Editing a nanobody against a bacterial GTPase

The surface our nanobody covers is a patch of acidic loops, bordered by short stretches of helix and strand that contribute greasy side chains, a histidine and a lysine. It belongs to a bacterial GTPase, of which we may be seeing just one domain. Every structure here is modelled, and every verdict on binding is a prediction drawn from that modelled interface, with nothing measured.

The target: MSFRTHLESVVNQVEGALACSVMGFDGISVDTFQKDESAELDLNGAWVEYANLLTQLRNAAETLKTGTVSEVSVNSEKVLTVMRLVSPDYFLVLALHADGNFGKGRYVLRVTAPKVRAEL

The starting nanobody: QVQLQESGGGLVQAGGSLRLSCAVSGSSIRLYIMGWYRQAPGKQREFVASIKALGRAKYRDSVKGRFTISRDNAKNTVYLQMNSLKPEDTAVYYCNADRVIPLPSGEEYEYWGQGTQVTVSS

Predicted structure:
Amino acid sequence: MSFRTHLESVVNQVEGALACSVMGFDGISVDTFQKDESAELDLNGAWVEYANLLTQLRNAAETLKTGTVSEVSVNSEKVLTVMRLVSPDYFLVLALHADGNFGKGRYVLRVTAPKVRAEL
Amino acid sequence: QVQLQESGGGLVQAGGSLRLSCAVSGSSIRLYIMGWYRQAPGKQREFVASIKALGRAKYRDSVKGRFTISRDNAKNTVYLQMNSLKPEDTAVYYCNADRVIPLPSGEEYEYWGQGTQVTVSS
Repeated sequence: MSFRTHLESVVNQVEGALACSVMGFDGISVDTFQKDESAELDLNGAWVEYANLLTQLRNAAETLKTGTVSEVSVNSEKVLTVMRLVSPDYFLVLALHADGNFGKGRYVLRVTAPKVRAEL
Repeated sequence: QVQLQESGGGLVQAGGSLRLSCAVSGSSIRLYIMGWYRQAPGKQREFVASIKALGRAKYRDSVKGRFTISRDNAKNTVYLQMNSLKPEDTAVYYCNADRVIPLPSGEEYEYWGQGTQVTVSS
């Protein structure tokens, strides 16, 4: 699978981006691109937590009959996280510094998702 | 091992200026929210200023307009420019690095320097 180019493009386009990953809902990272300065960060543990929460949100949306979940974001004091569903089995996750460009991050992730889906 | 080394403290007359520096080794400051705190004798440590990775700063109300925090990512160093100093600014000033994504397993993600004394005489 050749996700790396798409992930790198997301990270390079978005000011303040730390990393972008393709994640399975089973908590397994398929591929990750991190900037050089963030290479020492171990993101897998963090993404497992979000995979579990996103599964719970999908179950809640099913119960509430509000339709398919497309995007979840978590805006925290230290980091911004945007997650975008790609398929029933995979999602994209983008981590940004708290003063990063959140709006562009959301947009770039949205337009990248179909490109990643096409590679699955 | 992440280490923070403060410098630039000293004795200064009220109305004067000082510039504190915090040189960081063992990690890139790009991964942290960097900050300055201070503690006067018998008081709790209090927030002074912080700066995020892209330069957005926050200040304690009592120092706004007088103090400026900045970062130099190339030198891996954070600064606090302190102008119009008052006797109530007298304290030990500590540099702080707070990692934006903590490591799992209870690894340390917040680091402190040893402090530098600032004394403002009336």

Numbering runs sequentially along each chain. At the outset, the binder's CDR1 lies along target E37, S38 and E40, and CDR2 settles around target D99. CDR3 reaches target L41 and L43 and forms salt bridges with E40 and K78. Each round edits the best design so far, which we call the template, and is judged against it. Edits always name binder residues.

Round 1. We begin in CDR2 with L54K. The leucine rests against target E15, G16 and D99, and its backbone hydrogen-bonds to D99. L54K is a predicted loss for binding, and the template stays. The variant has no reliable pose. A lysine looks attractive among acids, but the leucine's fit may matter more than complementary charge.

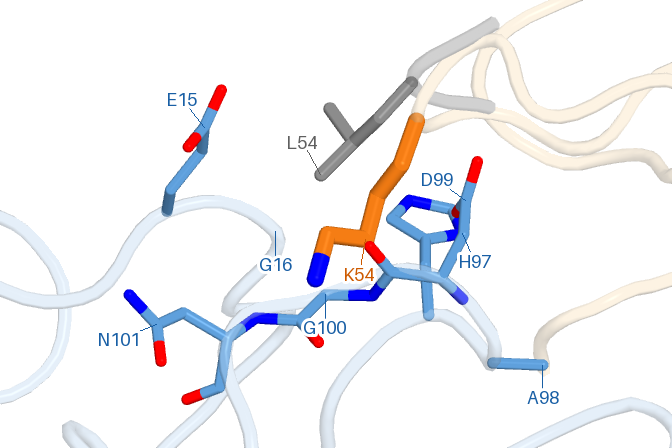
L54K laid onto the template's pose near target E15, G16 and D99, with the old side chain gray, the new one orange and target residues blue. The close-ups each come from a single predicted structure, whose polar contacts are dashed; the discussion ignores those that don't recur across predictions.

Round 2. I33N changes a CDR1 isoleucine that leans on target K78. The predicted consequence for complex formation is a loss, so we keep isoleucine. No convincing placement emerges. Much of a lysine side chain is hydrocarbon, and a polar asparagine probably makes a poorer partner for it.

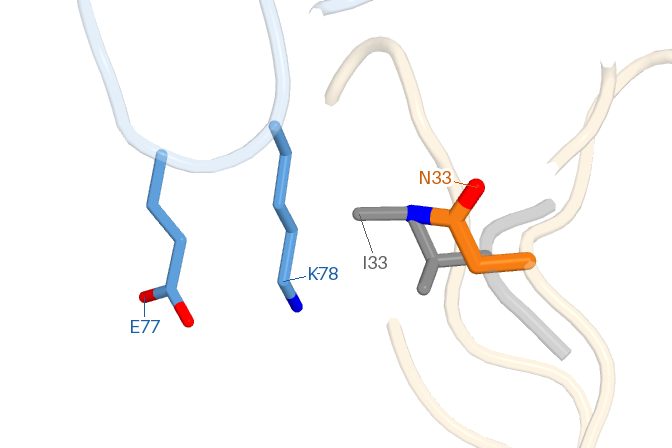
I33N beside target E77 and K78.

Round 3. Now take R30K with I101M. The CDR1 arginine touches target E37 and hydrogen-bonds through its backbone to H97, while the CDR3 isoleucine contacts target L41 and L43. This variant is predicted to bind far better and becomes the template. Binder K30 keeps the arginine's contacts, and M101 now meets L41 and V79. Flexible methionine may suit this hydrophobic patch better than branched isoleucine, though we cannot separate the two edits.

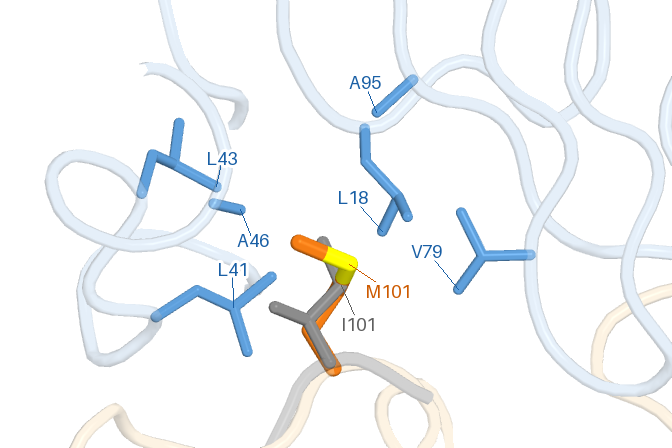
I101M among target L18, L41, L43, A46 and V79.

Round 4. P102H replaces a CDR3 proline that only grazes target D42. The edit is binding-neutral in the prediction and is not kept. The histidine finds no lasting partner, although binder V100 picks up target H97. This side chain seems to contribute little directly.

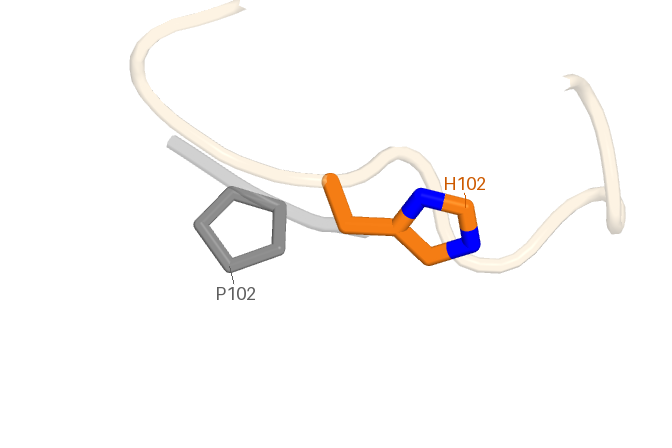
P102H, with no target residue near enough to draw.

Round 5. L31F comes with G55R. The CDR1 leucine lies across target E37, S38, E40 and L41, and the CDR2 glycine makes a backbone hydrogen bond to target D99. For complex formation, we get a large predicted loss, and both edits are dropped. Binder F31 contacts D36 and A39 instead, and R55 scarcely reaches D99. Binder K30 trades its E37 contact for a salt bridge to target D36, and binder S27 loses its hydrogen bond to E40. Added bulk at either position may be displacing the loops.

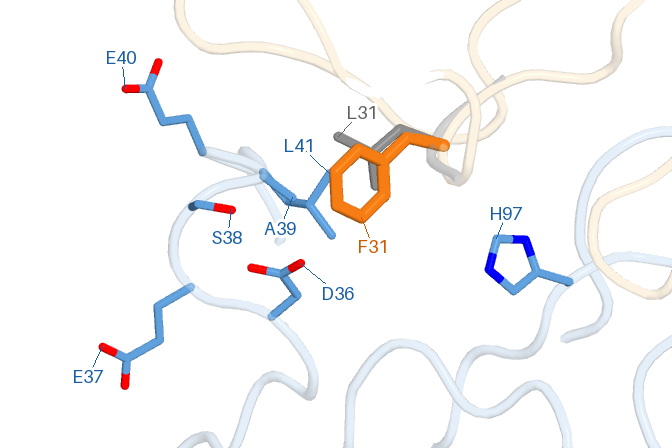
L31F along the target stretch from D36 to L41, with H97 also drawn.

Round 6. Next are L31K and L54V, changing the leucine on target E37, S38, E40 and L41 and the leucine on target E15, G16 and D99. The variant is expected to bind far worse, so the template stands. Its pose is too uncertain to read. Both leucines plausibly provide a close nonpolar fit, but either edit could be responsible.

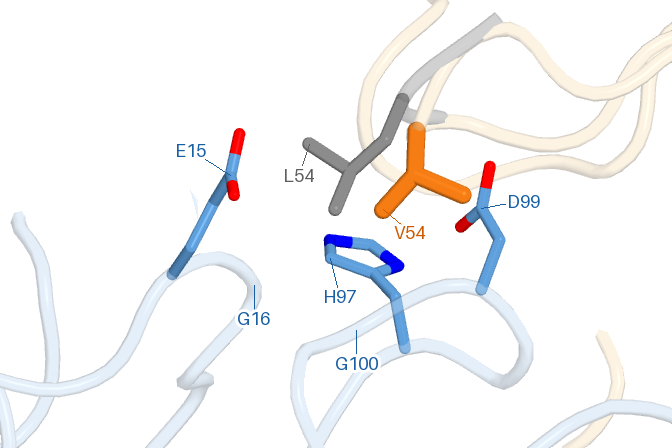
L54V laid onto the template's pose near target E15, G16 and D99.

Round 7. Here we combine K30T, L54H and V100Q. The lysine contacts target E37 and H97, the leucine sits by target E15, G16 and D99, and the CDR3 valine touches target V79. Together they are a large predicted loss for binding, and none is kept. With no dependable pose, we can only suspect that polar replacements for leucine and valine spoil the packing, or that threonine is too short.

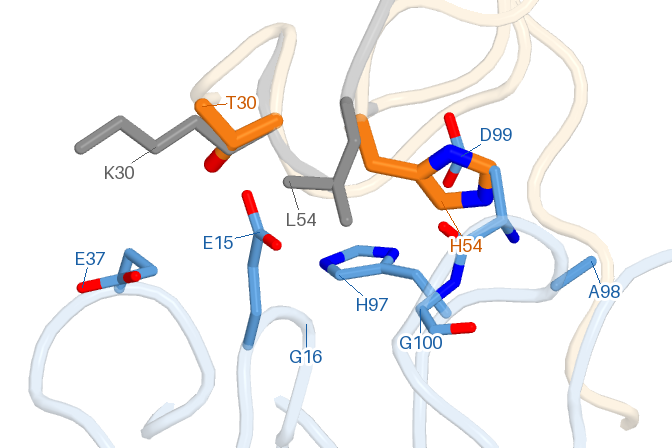
L54H and K30T laid onto the template's pose near target E15, G16, E37, H97 and D99.

Round 8. L31Q is paired with L103P. The first leucine covers target E37, S38, E40 and L41, and the second, in CDR3, contacts target D42. The computed effect on complex formation is a heavy loss, leaving the template unchanged. The binding geometry is unresolved. Glutamine may weaken the nonpolar contact, proline may distort CDR3, or both.

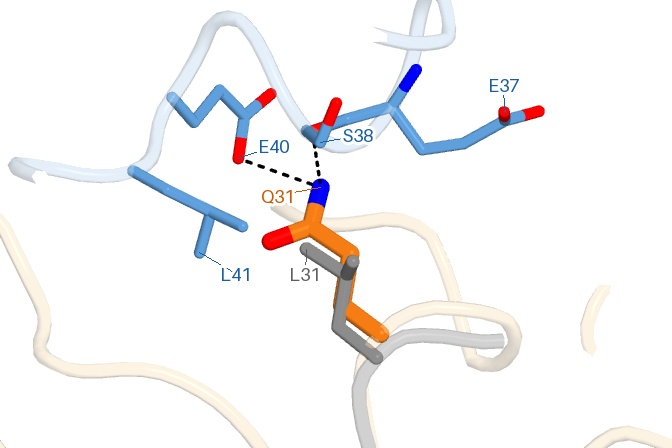
L31Q beside target E37, S38, E40 and L41.

Round 9. A53S adds a hydroxyl to the CDR2 alanine that sits against target H97. The A53S variant is predicted to bind worse, so alanine stays. Yet serine keeps the contact and adds a hydrogen bond to H97. The contacts alone don't explain this, but the new bond may not repay the cost of stripping water from the hydroxyl.

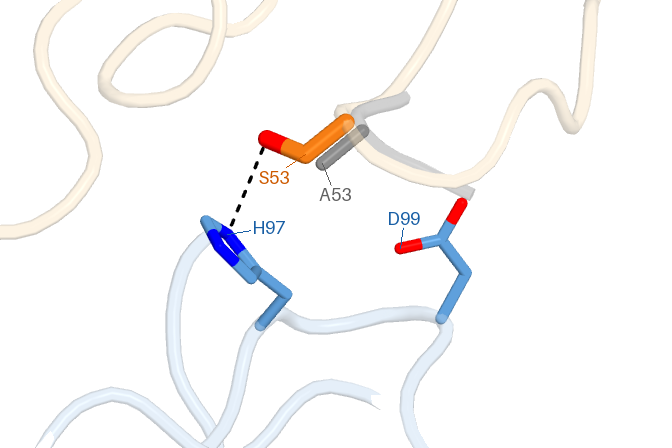
A53S next to target H97 and D99.

Round 10. D98Y changes the CDR3 aspartate that forms a salt bridge with target K78. It is a large predicted loss for binding and is discarded. No trustworthy pose results. Tyrosine removes the negative charge and adds a bulky ring, so losing the charge pair is a likely contributor.

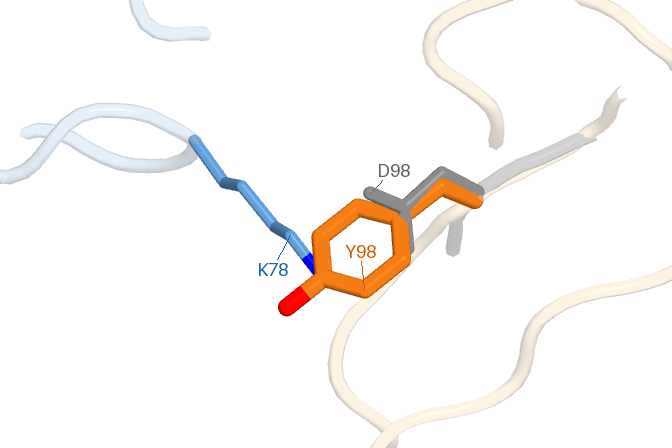
D98Y laid onto the template's pose beside target K78.

Round 11. Consider S28Y with A53L. The CDR1 serine just brushes target E40, and the alanine touches target H97. Complex formation suffers badly in the prediction, and we keep neither edit. The model cannot place this variant with confidence. Leucine may crowd H97, but the tyrosine could equally be at fault.

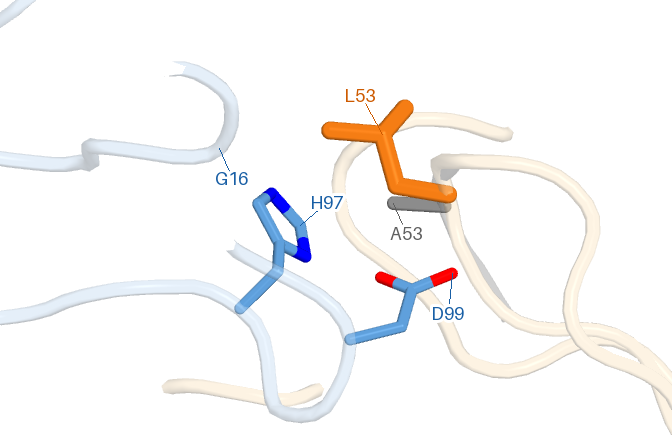
A53L near target G16, H97 and D99.

Round 12. L54I swaps the leucine on target E15, G16 and D99 for its isomer. The variant is predicted to bind far worse, and leucine remains. Isoleucine touches the same residues and keeps the backbone hydrogen bond, so the contacts offer no explanation. Taken with the other replacements here, this suggests that leucine's particular shape matters beyond its greasiness.

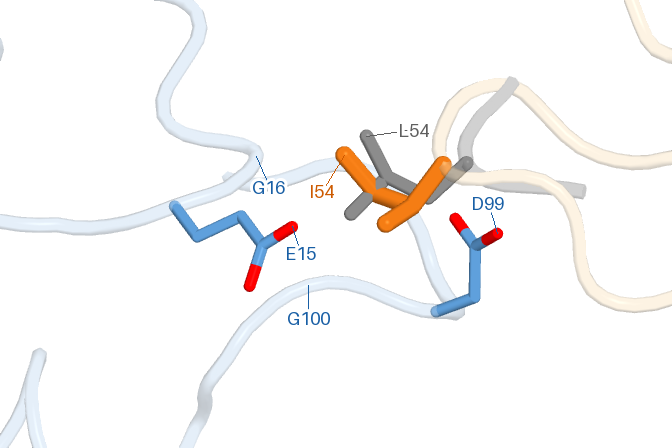
L54I against target E15, G16, D99 and G100.

Round 13. Y32F, R56L and P104K arrive together. The CDR1 tyrosine has no stable target contact, the CDR2 arginine lies on target D99 and hydrogen-bonds to it through the backbone, and the CDR3 proline touches target D42. The trio is a predicted gain for binding and becomes the template. Binder F32 still has no steady partner, and L56 preserves the arginine's contacts. Binder K104 hydrogen-bonds to the backbone of target A39, pairs backbone to backbone with E40, and lies along E40, L41 and D42. Binder P102 adds a backbone-to-backbone bond with D42, while V100 gains target K78 and M101 gains target L43. Replacing proline frees a backbone NH, which may help CDR3 zip against the target loop, although no edit is tested alone.

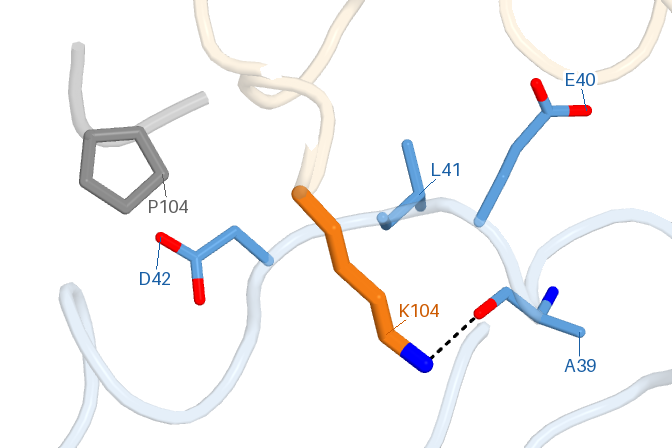
P104K along target A39, E40, L41 and D42, with the earlier binder laid onto the new pose.

Round 14. Y109G removes a CDR3 tyrosine that makes only glancing contact with target K78. The predicted consequence for complex formation is a gain, so this is our new template. Glycine makes no persistent contact, and binder K30 loses a salt bridge it had with target E37. The contacts don't account for the gain; perhaps the loop settles more easily without the ring.

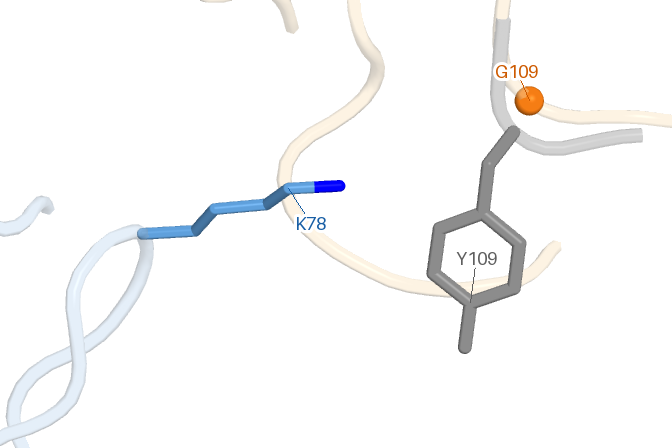
Y109G near target K78.

Round 15. D98N comes with L103F. The aspartate touches target K78 and forms a salt bridge with it, and the leucine now rests on target E40. This variant is expected to bind far worse and is set aside. Binder N98 makes just a hydrogen bond to K78, and F103 moves to target L41, which binder R99 no longer touches. Binder K30 regains its bridge to E37, and M101 reaches target W47. As with D98Y, the missing charge is a plausible cause, though phenylalanine may share the blame.

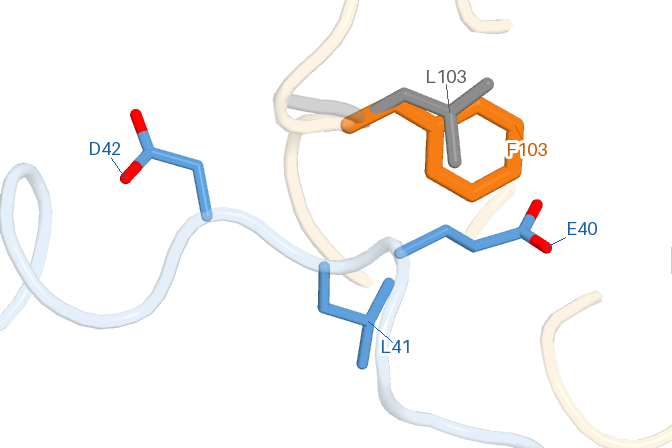
L103F beside target E40, L41 and D42.

The best design is therefore the template from round 14, carrying R30K, Y32F, R56L, I101M, P104K and Y109G. It has a confidently modelled interface and is predicted to bind far better than the start.

Its sequence: QVQLQESGGGLVQAGGSLRLSCAVSGSSIKLFIMGWYRQAPGKQREFVASIKALGLAKYRDSVKGRFTISRDNAKNTVYLQMNSLKPEDTAVYYCNADRVMPLKSGEEGEYWGQGTQVTVSS

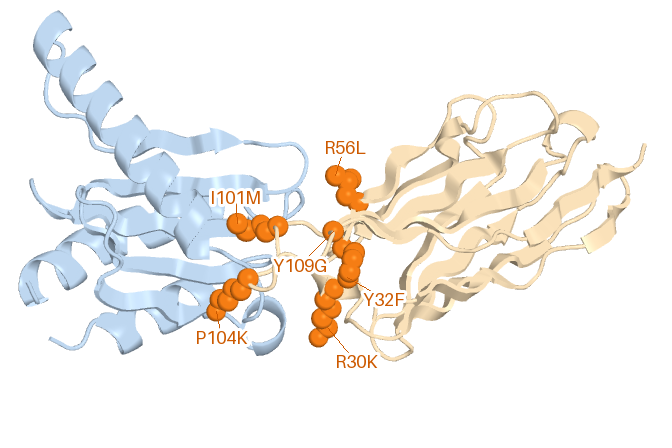
The final complex, with the target pale blue, the binder pale orange and side chains that differ from the start as orange spheres.

So what does this target want? In CDR2, the predictions favor leucine at binder position 54, a small nonpolar alanine at 53 against target H97, and backbone hydrogen bonds from positions 54 to 56 to target D99. Around target K78, they favor binder I33 for packing and D98 for charge. On edits made in combination, they more tentatively favor keeping binder L31 against target E37, S38 and L41, placing methionine at 101 on target L41, L43 and V79, and using lysine at 104 in a CDR3 whose backbone pairs with target E40 and D42. At 109, they prefer glycine to tyrosine.

The predictions argue against replacing those fitted nonpolar side chains with polar or bulkier ones, against swapping L54 even for its isomer, and against removing the charge at 98. Nor do they reward adding lysine or arginine simply because the surface is acidic: shape and backbone pairing appear to count for more.